# A minibinder against a DUF86 protein from Sulfurimonas

The binder covered a largely helical face of a DUF86 domain-containing protein from Sulfurimonas sp. This surface ran from the target's N-terminal loop across hydrophobic side chains bordered by charged ones. The 81-residue binder laid its first helix along it, with the third and fourth helices alongside. All structures and binding outcomes here were computed, and none was measured.

Target sequence: MYSEKNLIYIFTMLECIEKTWIYTKGFSNPSDLIWSNEQIEFNATISLFIAIGEESKKIEQLLKDSIVCDFSWNDIAGIRDKISHDYRGVDADILWIVIHKDLKKLKLL

Starting binder: MKKSEEEIMDEVLKLLLQLVIARGFLGPFSDDDEAVEEPIKKVRKELREALKKNPEVKEYLYRVAGRTLNEEVLELVLEED

Predicted complex (target, then binder):
């Protein structure tokens, strides 16, 4: 029996993920995401990834262990630590690569 | 909540977490084909079926979503294709 708090953390992550999709779906390349609209979508995406990483740390380990996945939960949490530790060092190309390359490693089937 | 409902809720939590993984990691710039969307549709279908069979669990899920201002996200998750 998992804590109800996990549901709250998961809802928060899902909301942040859906907002990331909404804010980024109008762009076909990283440069447009970074430089459009006075960087509002870019800054929002960074903030959403920080929130996703923070919430992911709160999920019970037994629940994480109960599902099969090809990625490390530490990689998700590491995005938050990288961004908060070195905010000025965040490269939009790295963010784009994380969105498209590292996240594609995950396979549910 | 009854013990059988707690077991169903545990499975719902696993499915929701799988959806976080699938939805979060199949990025917006990927080709939007069956390889990207099929796992998401499968998990969402399993969620809808589990909640249809277990209306008390579904009601609980909606109460938590309402209390935490997540109704819109939950509706997107459960939306039929």
């Amino acid at each position: 029996m998992y804590s109800e708090k996990n549901l709250i953390y998961i809802f928060t992550m899902l909301e942040c993920i859906e907002k990331t999709w909404i804010y980024t779906k109008g762009f076909s390349n990283p440069s447009d995401l970074i430089w459009s609209n006075e960087q509002i979508e870019f800054n929002a995406t960074i903030s959403l990834f920080i929130a996703i990483g923070e919430e992911s740390k709160k999920i019970e380990q037994l629940l994480k262990d109960s599902i099969v996945c090809d990625f490390s939960w530490n990689d998700i949490a590491g995005i938050r630590d990288k961004i908060s530790h070195d905010y000025r060092g965040v490269d939009a190309d790295i963010l784009w690569i994380v969105i498209h390359k590292d996240l594609k490693k995950l396979k549910l089937l | 909540m009854k013990k059988s409902e707690e077991e169903i809720m545990d499975e719902v939590l696993k499915l929701l977490l799988q959806l976080v993984i699938a939805r979060g990691f199949l990025g917006p710039f990927s080709d939007d084909d069956e390889a990207v969307e099929e796992p998401i549709k499968k998990v969402r279908k399993e969620l809808r079926e589990a909640l249809k069979k277990n209306p008390e669990v579904k009601e609980y899920l909606y109460r938590v979503a309402g209390r935490t201002l997540n109704e819109e996200v939950l509706e997107l998750v459960l939306e039929e294709d």

Every change was made in the binder. Each mutant was built from, and compared with, the baseline: the best design so far, initially the starting binder.

## The two ends of helix 1

Put simply, A22R, F29I, P39L and A65P were predicted to make the binder stick less tightly. The pose shifted, and Ile29 met target Asp70, leaving the aromatic patch around target Phe27 and Trp96. Arg22 only grazed the target, Leu39 lost target Leu109, and Pro65 lost target Phe11. Proline may have strained helix 3, but no change was isolated.

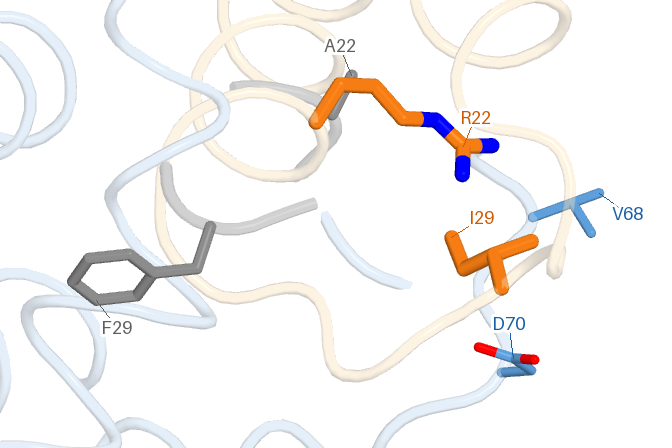
F29I and A22R near target Val68 and Asp70, old binder overlaid on the new pose, with old side chains gray, new ones orange and target residues blue. These views use one predicted model apiece and draw its polar contacts as dashes; a bond that most other predictions lack is treated as absent in the text.

In the E6W, D10S, T68F and N70W mutant, the modelled hold on the target was weaker. Trp6 spread over the target's N-terminus, but Ser10 lacked the hydrogen bond from Asp10 to the backbone of target Tyr2. Phe68 and Trp70 lost target Ile8 and Phe11, respectively, and the pose moved. The larger rings may have fitted poorly.

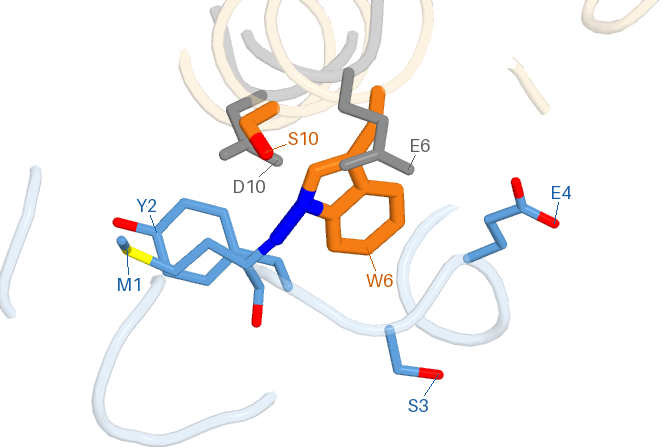
D10S and E6W beside target Met1, Tyr2, Ser3 and Glu4.

Predicted binding, given K14A, A22N, F25I and P28I, stayed about level. Ala14 and Asn22 made little or no contact. Ile25 kept target Phe71 and Ile76 but lost Leu103 and Leu106, while Ile28 reached target Thr20 and Trp21. Gains and losses may have cancelled, and the baseline was retained.

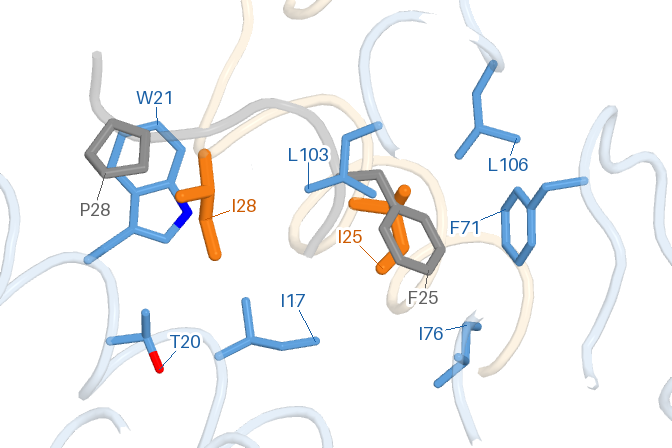
F25I and P28I among target Thr20, Trp21, Phe71 and Ile76.

Together, E6L, K14T, Q18W and P28E impaired predicted binding. Leu6 and Trp18 merely kept the old partners, target Met1 and Ile67. The shorter Thr14 only brushed the target residues that Lys14 had lain against. In a shifted pose, Glu28 left target Thr24 and hardly reached Lys101, so its charge apparently found little use.

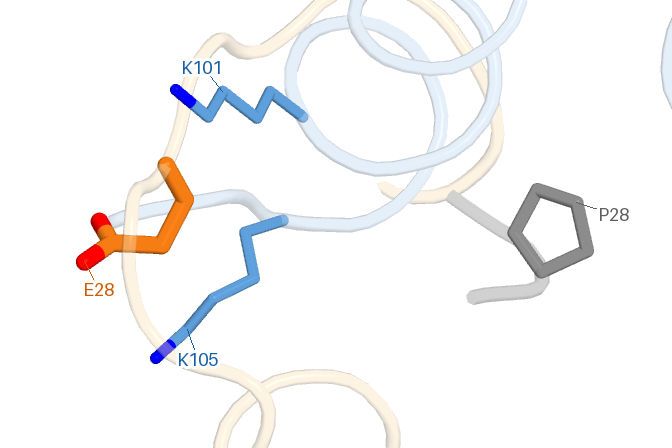
P28E near target Lys101 and Lys105, with the old binder overlaid on the new pose.

E6D, D10M, L16Q and N70Q were predicted to make the binder stick far less tightly. No reliable pose emerged, so new contacts could not be read. Losing the Asp10 hydrogen bond, or putting polar glutamine where Leu16 had met target Ile10, could have contributed.

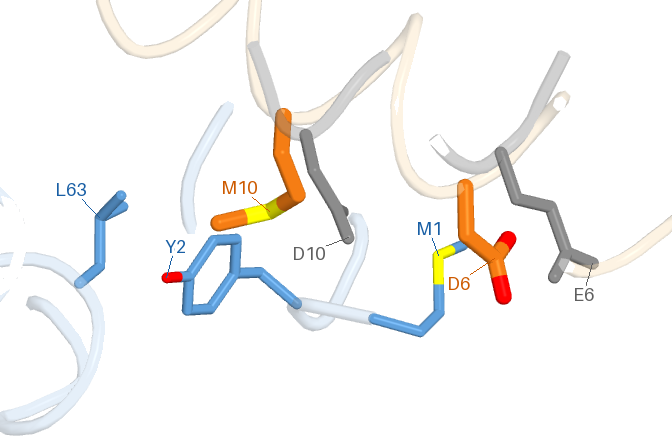
D10M and E6D near target Met1, Tyr2 and Leu63, with the mutant overlaid on the earlier pose.

## Helix 2 and the length of helix 1

In the K42W mutant, the computed hold was essentially unchanged. Lys42, in helix 2, had only skimmed the target's terminal Leu109, whereas tryptophan rested against it. Such a peripheral contact seemed worth little, and the change was not kept.

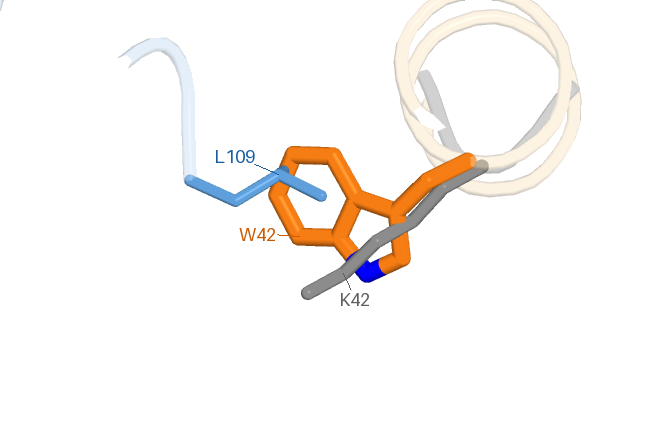
K42W beside target Leu109.

Predicted binding with F25W stayed about level. Phe25 had sat among target Phe71, Ile76, Leu103 and Leu106, while the larger indole lay against target Ile79 instead. One hydrophobic contact apparently substituted for another, and the baseline kept phenylalanine.

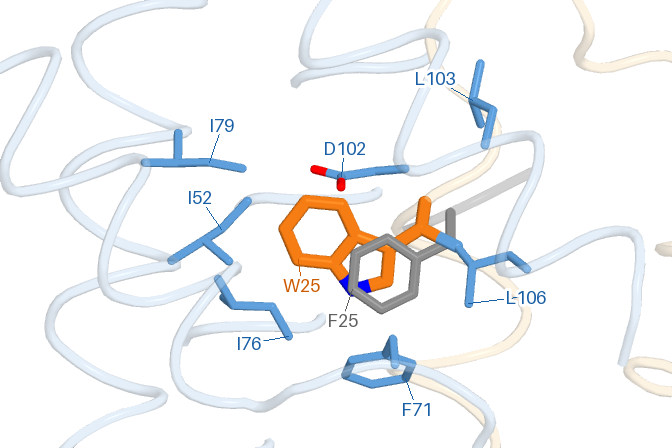
F25W among target Phe71, Ile76, Ile79, Leu103 and Leu106.

The combination of L17M, F25L, F29N and K42W reduced predicted binding. Flexible Met17 kept leucine's partners and added target Ile59 and Lys64. However, Leu25 moved from the Phe71 patch to target residues 104 to 107, and neither Asn29 nor Trp42 made steady contact. Losing both phenylalanine rings may have outweighed any gain.

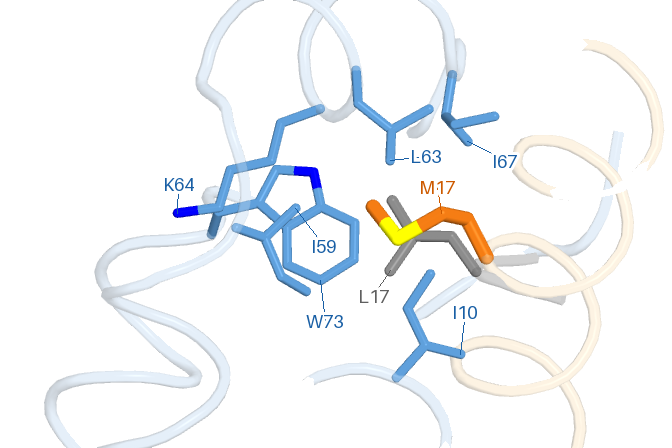
L17M among target Ile10, Ile59, Leu63, Lys64, Ile67 and Trp73.

With E6R, F25I, P39E and Y60V, the binder was expected to stick about as before. Arg6 still met target Met1, and Ile25 touched target Phe71 and Leu103 while forming a backbone hydrogen bond with target Lys104. Glu39 lost target Leu109, and Val60 lacked tyrosine's hydrogen bond to target Glu4. These losses were tolerated in this combination, which was not carried forward.

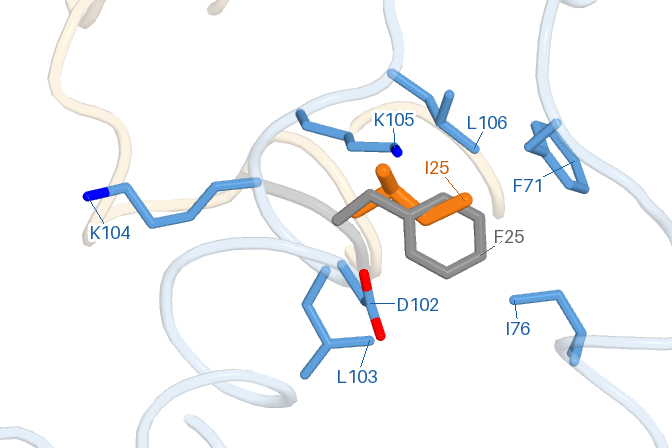
F25I near target Phe71, Leu103 and Lys104.

In the L17N mutant, the modelled hold was far weaker. Asn17 lay among the same target residues as leucine: Ile10, Leu63, Ile67 and Trp73. Burying an amide there probably cost it hydrogen bonds to water without replacing them. Binder Leu13 and Lys14 also lost contacts. Touching the same neighbours evidently mattered less than matching their chemistry.

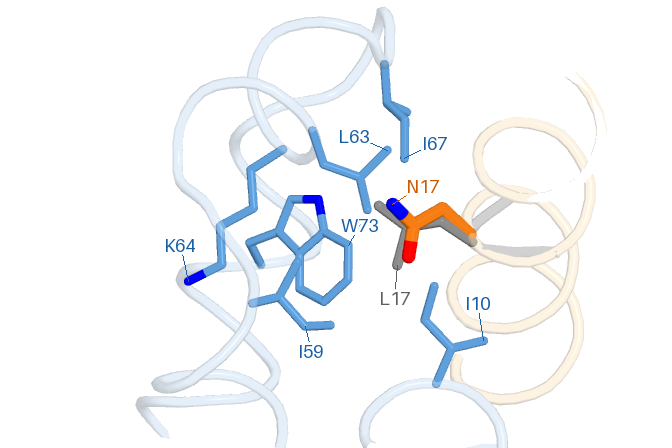
L17N surrounded by target Ile10, Leu63, Ile67 and Trp73.

## Helix 3 and the far end of helix 1

Computed binding, given F25I, P28I, K42R and V64I, stayed roughly level, leaving the baseline in place. The pose shifted, and Ile28 met target Val98, with a backbone hydrogen bond to target Asp102. Ile25 held target Phe71 and Ile76, Arg42 made no steady contact, and Ile64 lost target Phe11. The rearrangement seemed an even trade.

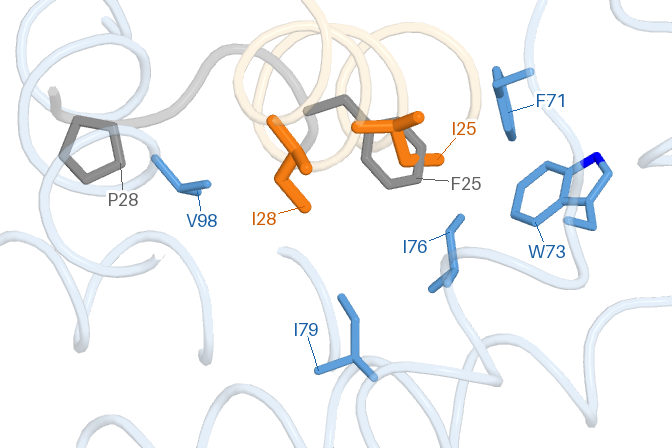
F25I and P28I near target Phe71, Ile76 and Val98, with the old binder overlaid on the new pose.

Y60M was instructive because it impaired predicted binding. Tyr60, in helix 3, had leaned on target Glu4 and hydrogen-bonded to it. Methionine has no equivalent donor and only grazed target Tyr2, while binder Met9 lost target Leu7. Since Val60 had been tolerated in a combination, the missing hydrogen bond was probably not the whole explanation.

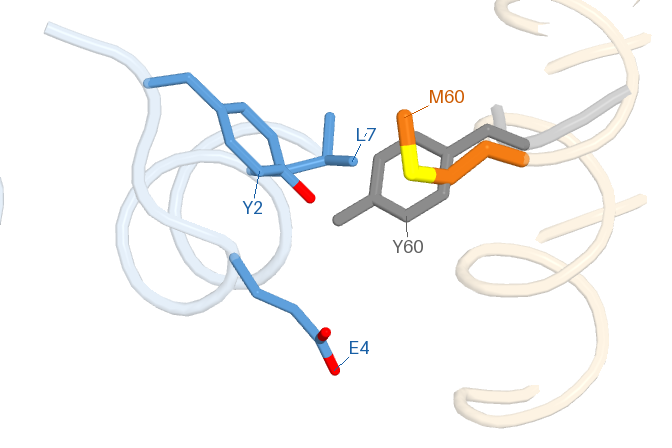
Y60M near target Tyr2, Glu4 and Leu7.

Put simply, E6M, K14R, A22L and F29I were predicted to leave the binder sticking much as before, and were not kept. Met6, Arg14 and Ile29 only brushed the target, and Leu22 made no steady contact. Binder Leu13 gained target Ile10 but lost Asn6 and Leu63. The contacts did not explain why so many losses were tolerated.

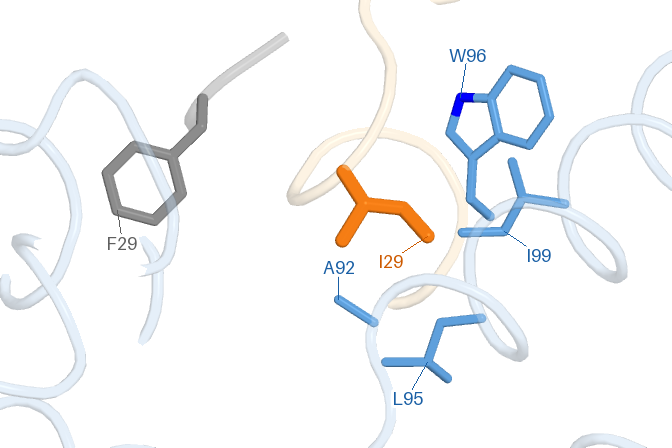
F29I near target Leu95, Trp96 and Ile99, with the old binder overlaid on the new pose.

In the P28F mutant, the predicted hold was stronger, and this became the baseline. Pro28 had touched target Thr24, whereas phenylalanine reached target Thr20, Trp21 and Phe49. Its ring probably buried more hydrophobic surface against those aromatics. Isoleucine had once reached Thr20 and Trp21, but not Phe49. Binder Phe29 lost target Trp96, suggesting that this contact was dispensable.

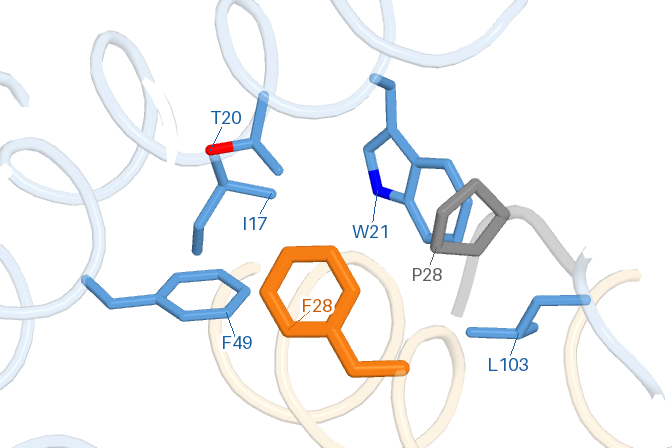
P28F beside target Thr20, Trp21 and Phe49, with the old binder overlaid on the new pose.

## Helices 1, 3 and 4 along the target's N-terminal helix

Modelled binding, given K14P, dropped relative to the Phe28 baseline. Pro14 kept target Tyr2 and met Leu63, but lost Ser66 and Ile67. The salt bridge from binder Arg67 to target Glu4 also disappeared. Alanine and arginine had been tolerated here in combinations, so the likelier problem was proline, which cannot donate the backbone hydrogen bond a helix needs.

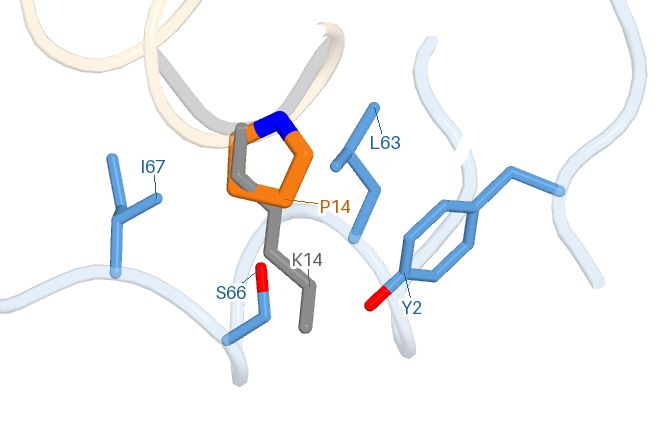
K14P near target Tyr2, Leu63, Ser66 and Ile67.

V73I left predicted binding about where it was and was not adopted. Val73, in helix 4, had touched target Leu14 and Glu15, and isoleucine's extra carbon extended that reach to target Phe11 and Glu18. Binder Val64 lost Phe11, however, so contact may simply have been redistributed.

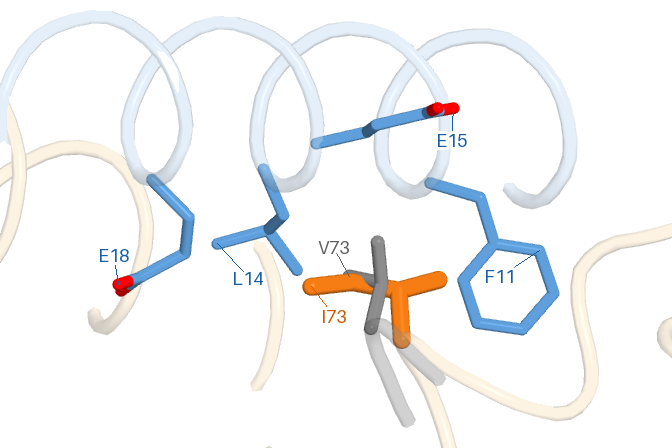
V73I beside target Phe11, Leu14, Glu15 and Glu18.

R23H, F25D, L26R and G27D were expected to make the binder stick far less tightly. His23 touched target Ile17 but lacked arginine's salt bridge to target Glu18 and the backbone hydrogen bond to target Trp21. Charged Asp25 left the hydrophobic patch around target Phe71 and Ile76. Arg26 reached Trp21, while Asp27 only grazed target His100 and Lys101. The losses at 23 and 25 were plausible causes, though neither was isolated.

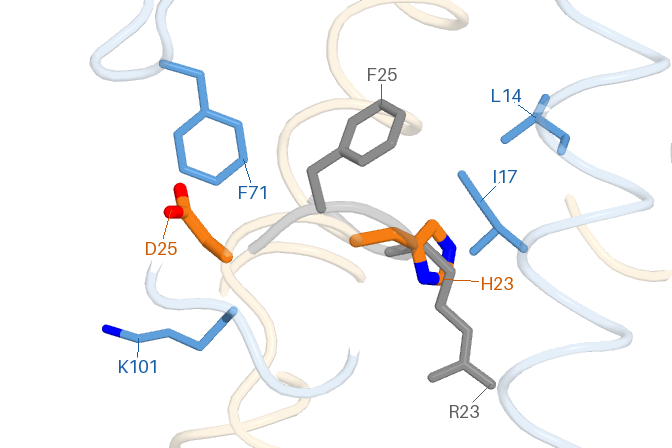
F25D and R23H near target Leu14, Ile17, Phe71 and Lys101, with the old binder overlaid on the new pose.

In the Y60R mutant, the computed hold was about the same, so tyrosine stayed. Arginine replaced the hydrogen bond to target Glu4 with a salt bridge. Unlike methionine, it offered that carboxylate a polar partner, which may explain the even exchange.

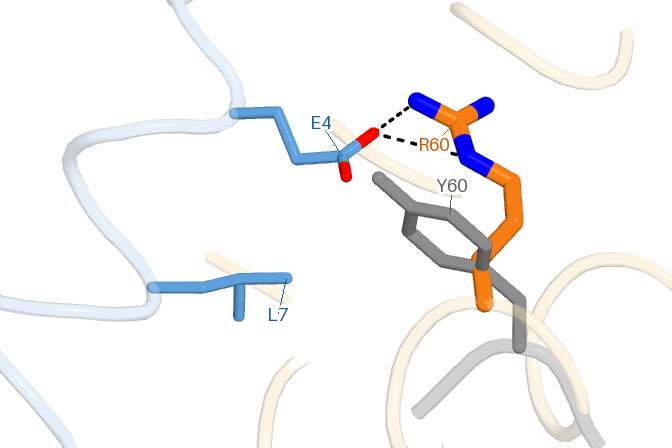
Y60R beside target Glu4 and Leu7.

Predicted binding, given L13Q, L61V, N70S and V73I, rose, and this mutant became the baseline. Gln13 kept leucine's contacts with target Leu7 and Leu63 and added hydrogen bonds to target Asn6 and the backbone of target Ser3. Unlike Asn17, this amide had polar partners. Val61 moved from target Leu7 to Phe11, Ser70 made a backbone hydrogen bond with target Glu15, and Ile73 touched target Glu15 and Glu18. V73I alone had been neutral, and no single change could be credited.

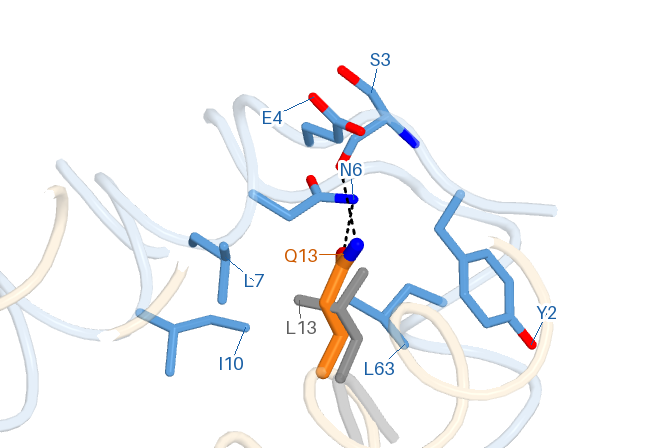
L13Q among target Ser3, Asn6, Leu7 and Leu63.

## What the target wants from a binder

The best design carried L13Q, P28F, L61V, N70S and V73I. It was predicted to bind far better than the starting binder, with a confidently modelled interface.

Final binder: MKKSEEEIMDEVQKLLLQLVIARGFLGFFSDDDEAVEEPIKKVRKELREALKKNPEVKEYVYRVAGRTLSEEILELVLEED

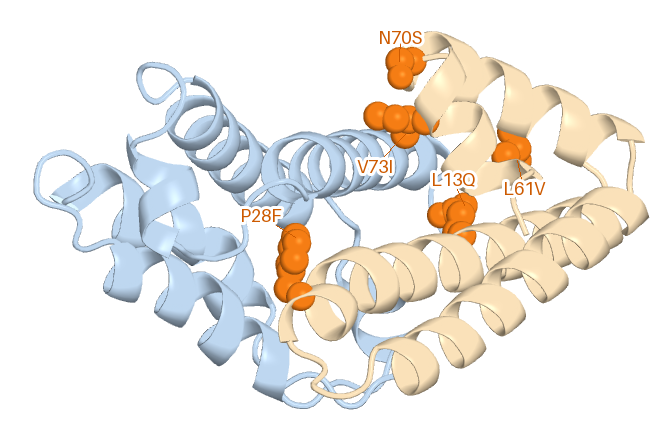
The final complex, with the target pale blue, the binder pale orange and side chains that differ from the start shown as orange spheres.

The predictions favored a binder whose first helix carried most of the interface. The clearest preferences were for a hydrophobic side chain at 17, facing target Ile10, Leu63, Ile67 and Trp73, and for phenylalanine at 28, facing target Trp21 and Phe49. Position 25 appeared to suit a hydrophobe near target Phe71, with some freedom in size. Small nonpolar residues at 61, 64 and 65 covered target Phe11.

Polar groups were favored where they had partners: binder Asp10 and Gln13 at the target's N-terminus, Arg23 at target Glu18, and tyrosine or arginine at 60 beside target Glu4. The evidence for positions 10, 13 and 23 came only from combined changes.

The predictions argued against an unpartnered polar group at 17, proline at 14, methionine at 60 and, less certainly, a charge at 25. Extra bulk at 42, or at 73 alone, brought no predicted benefit.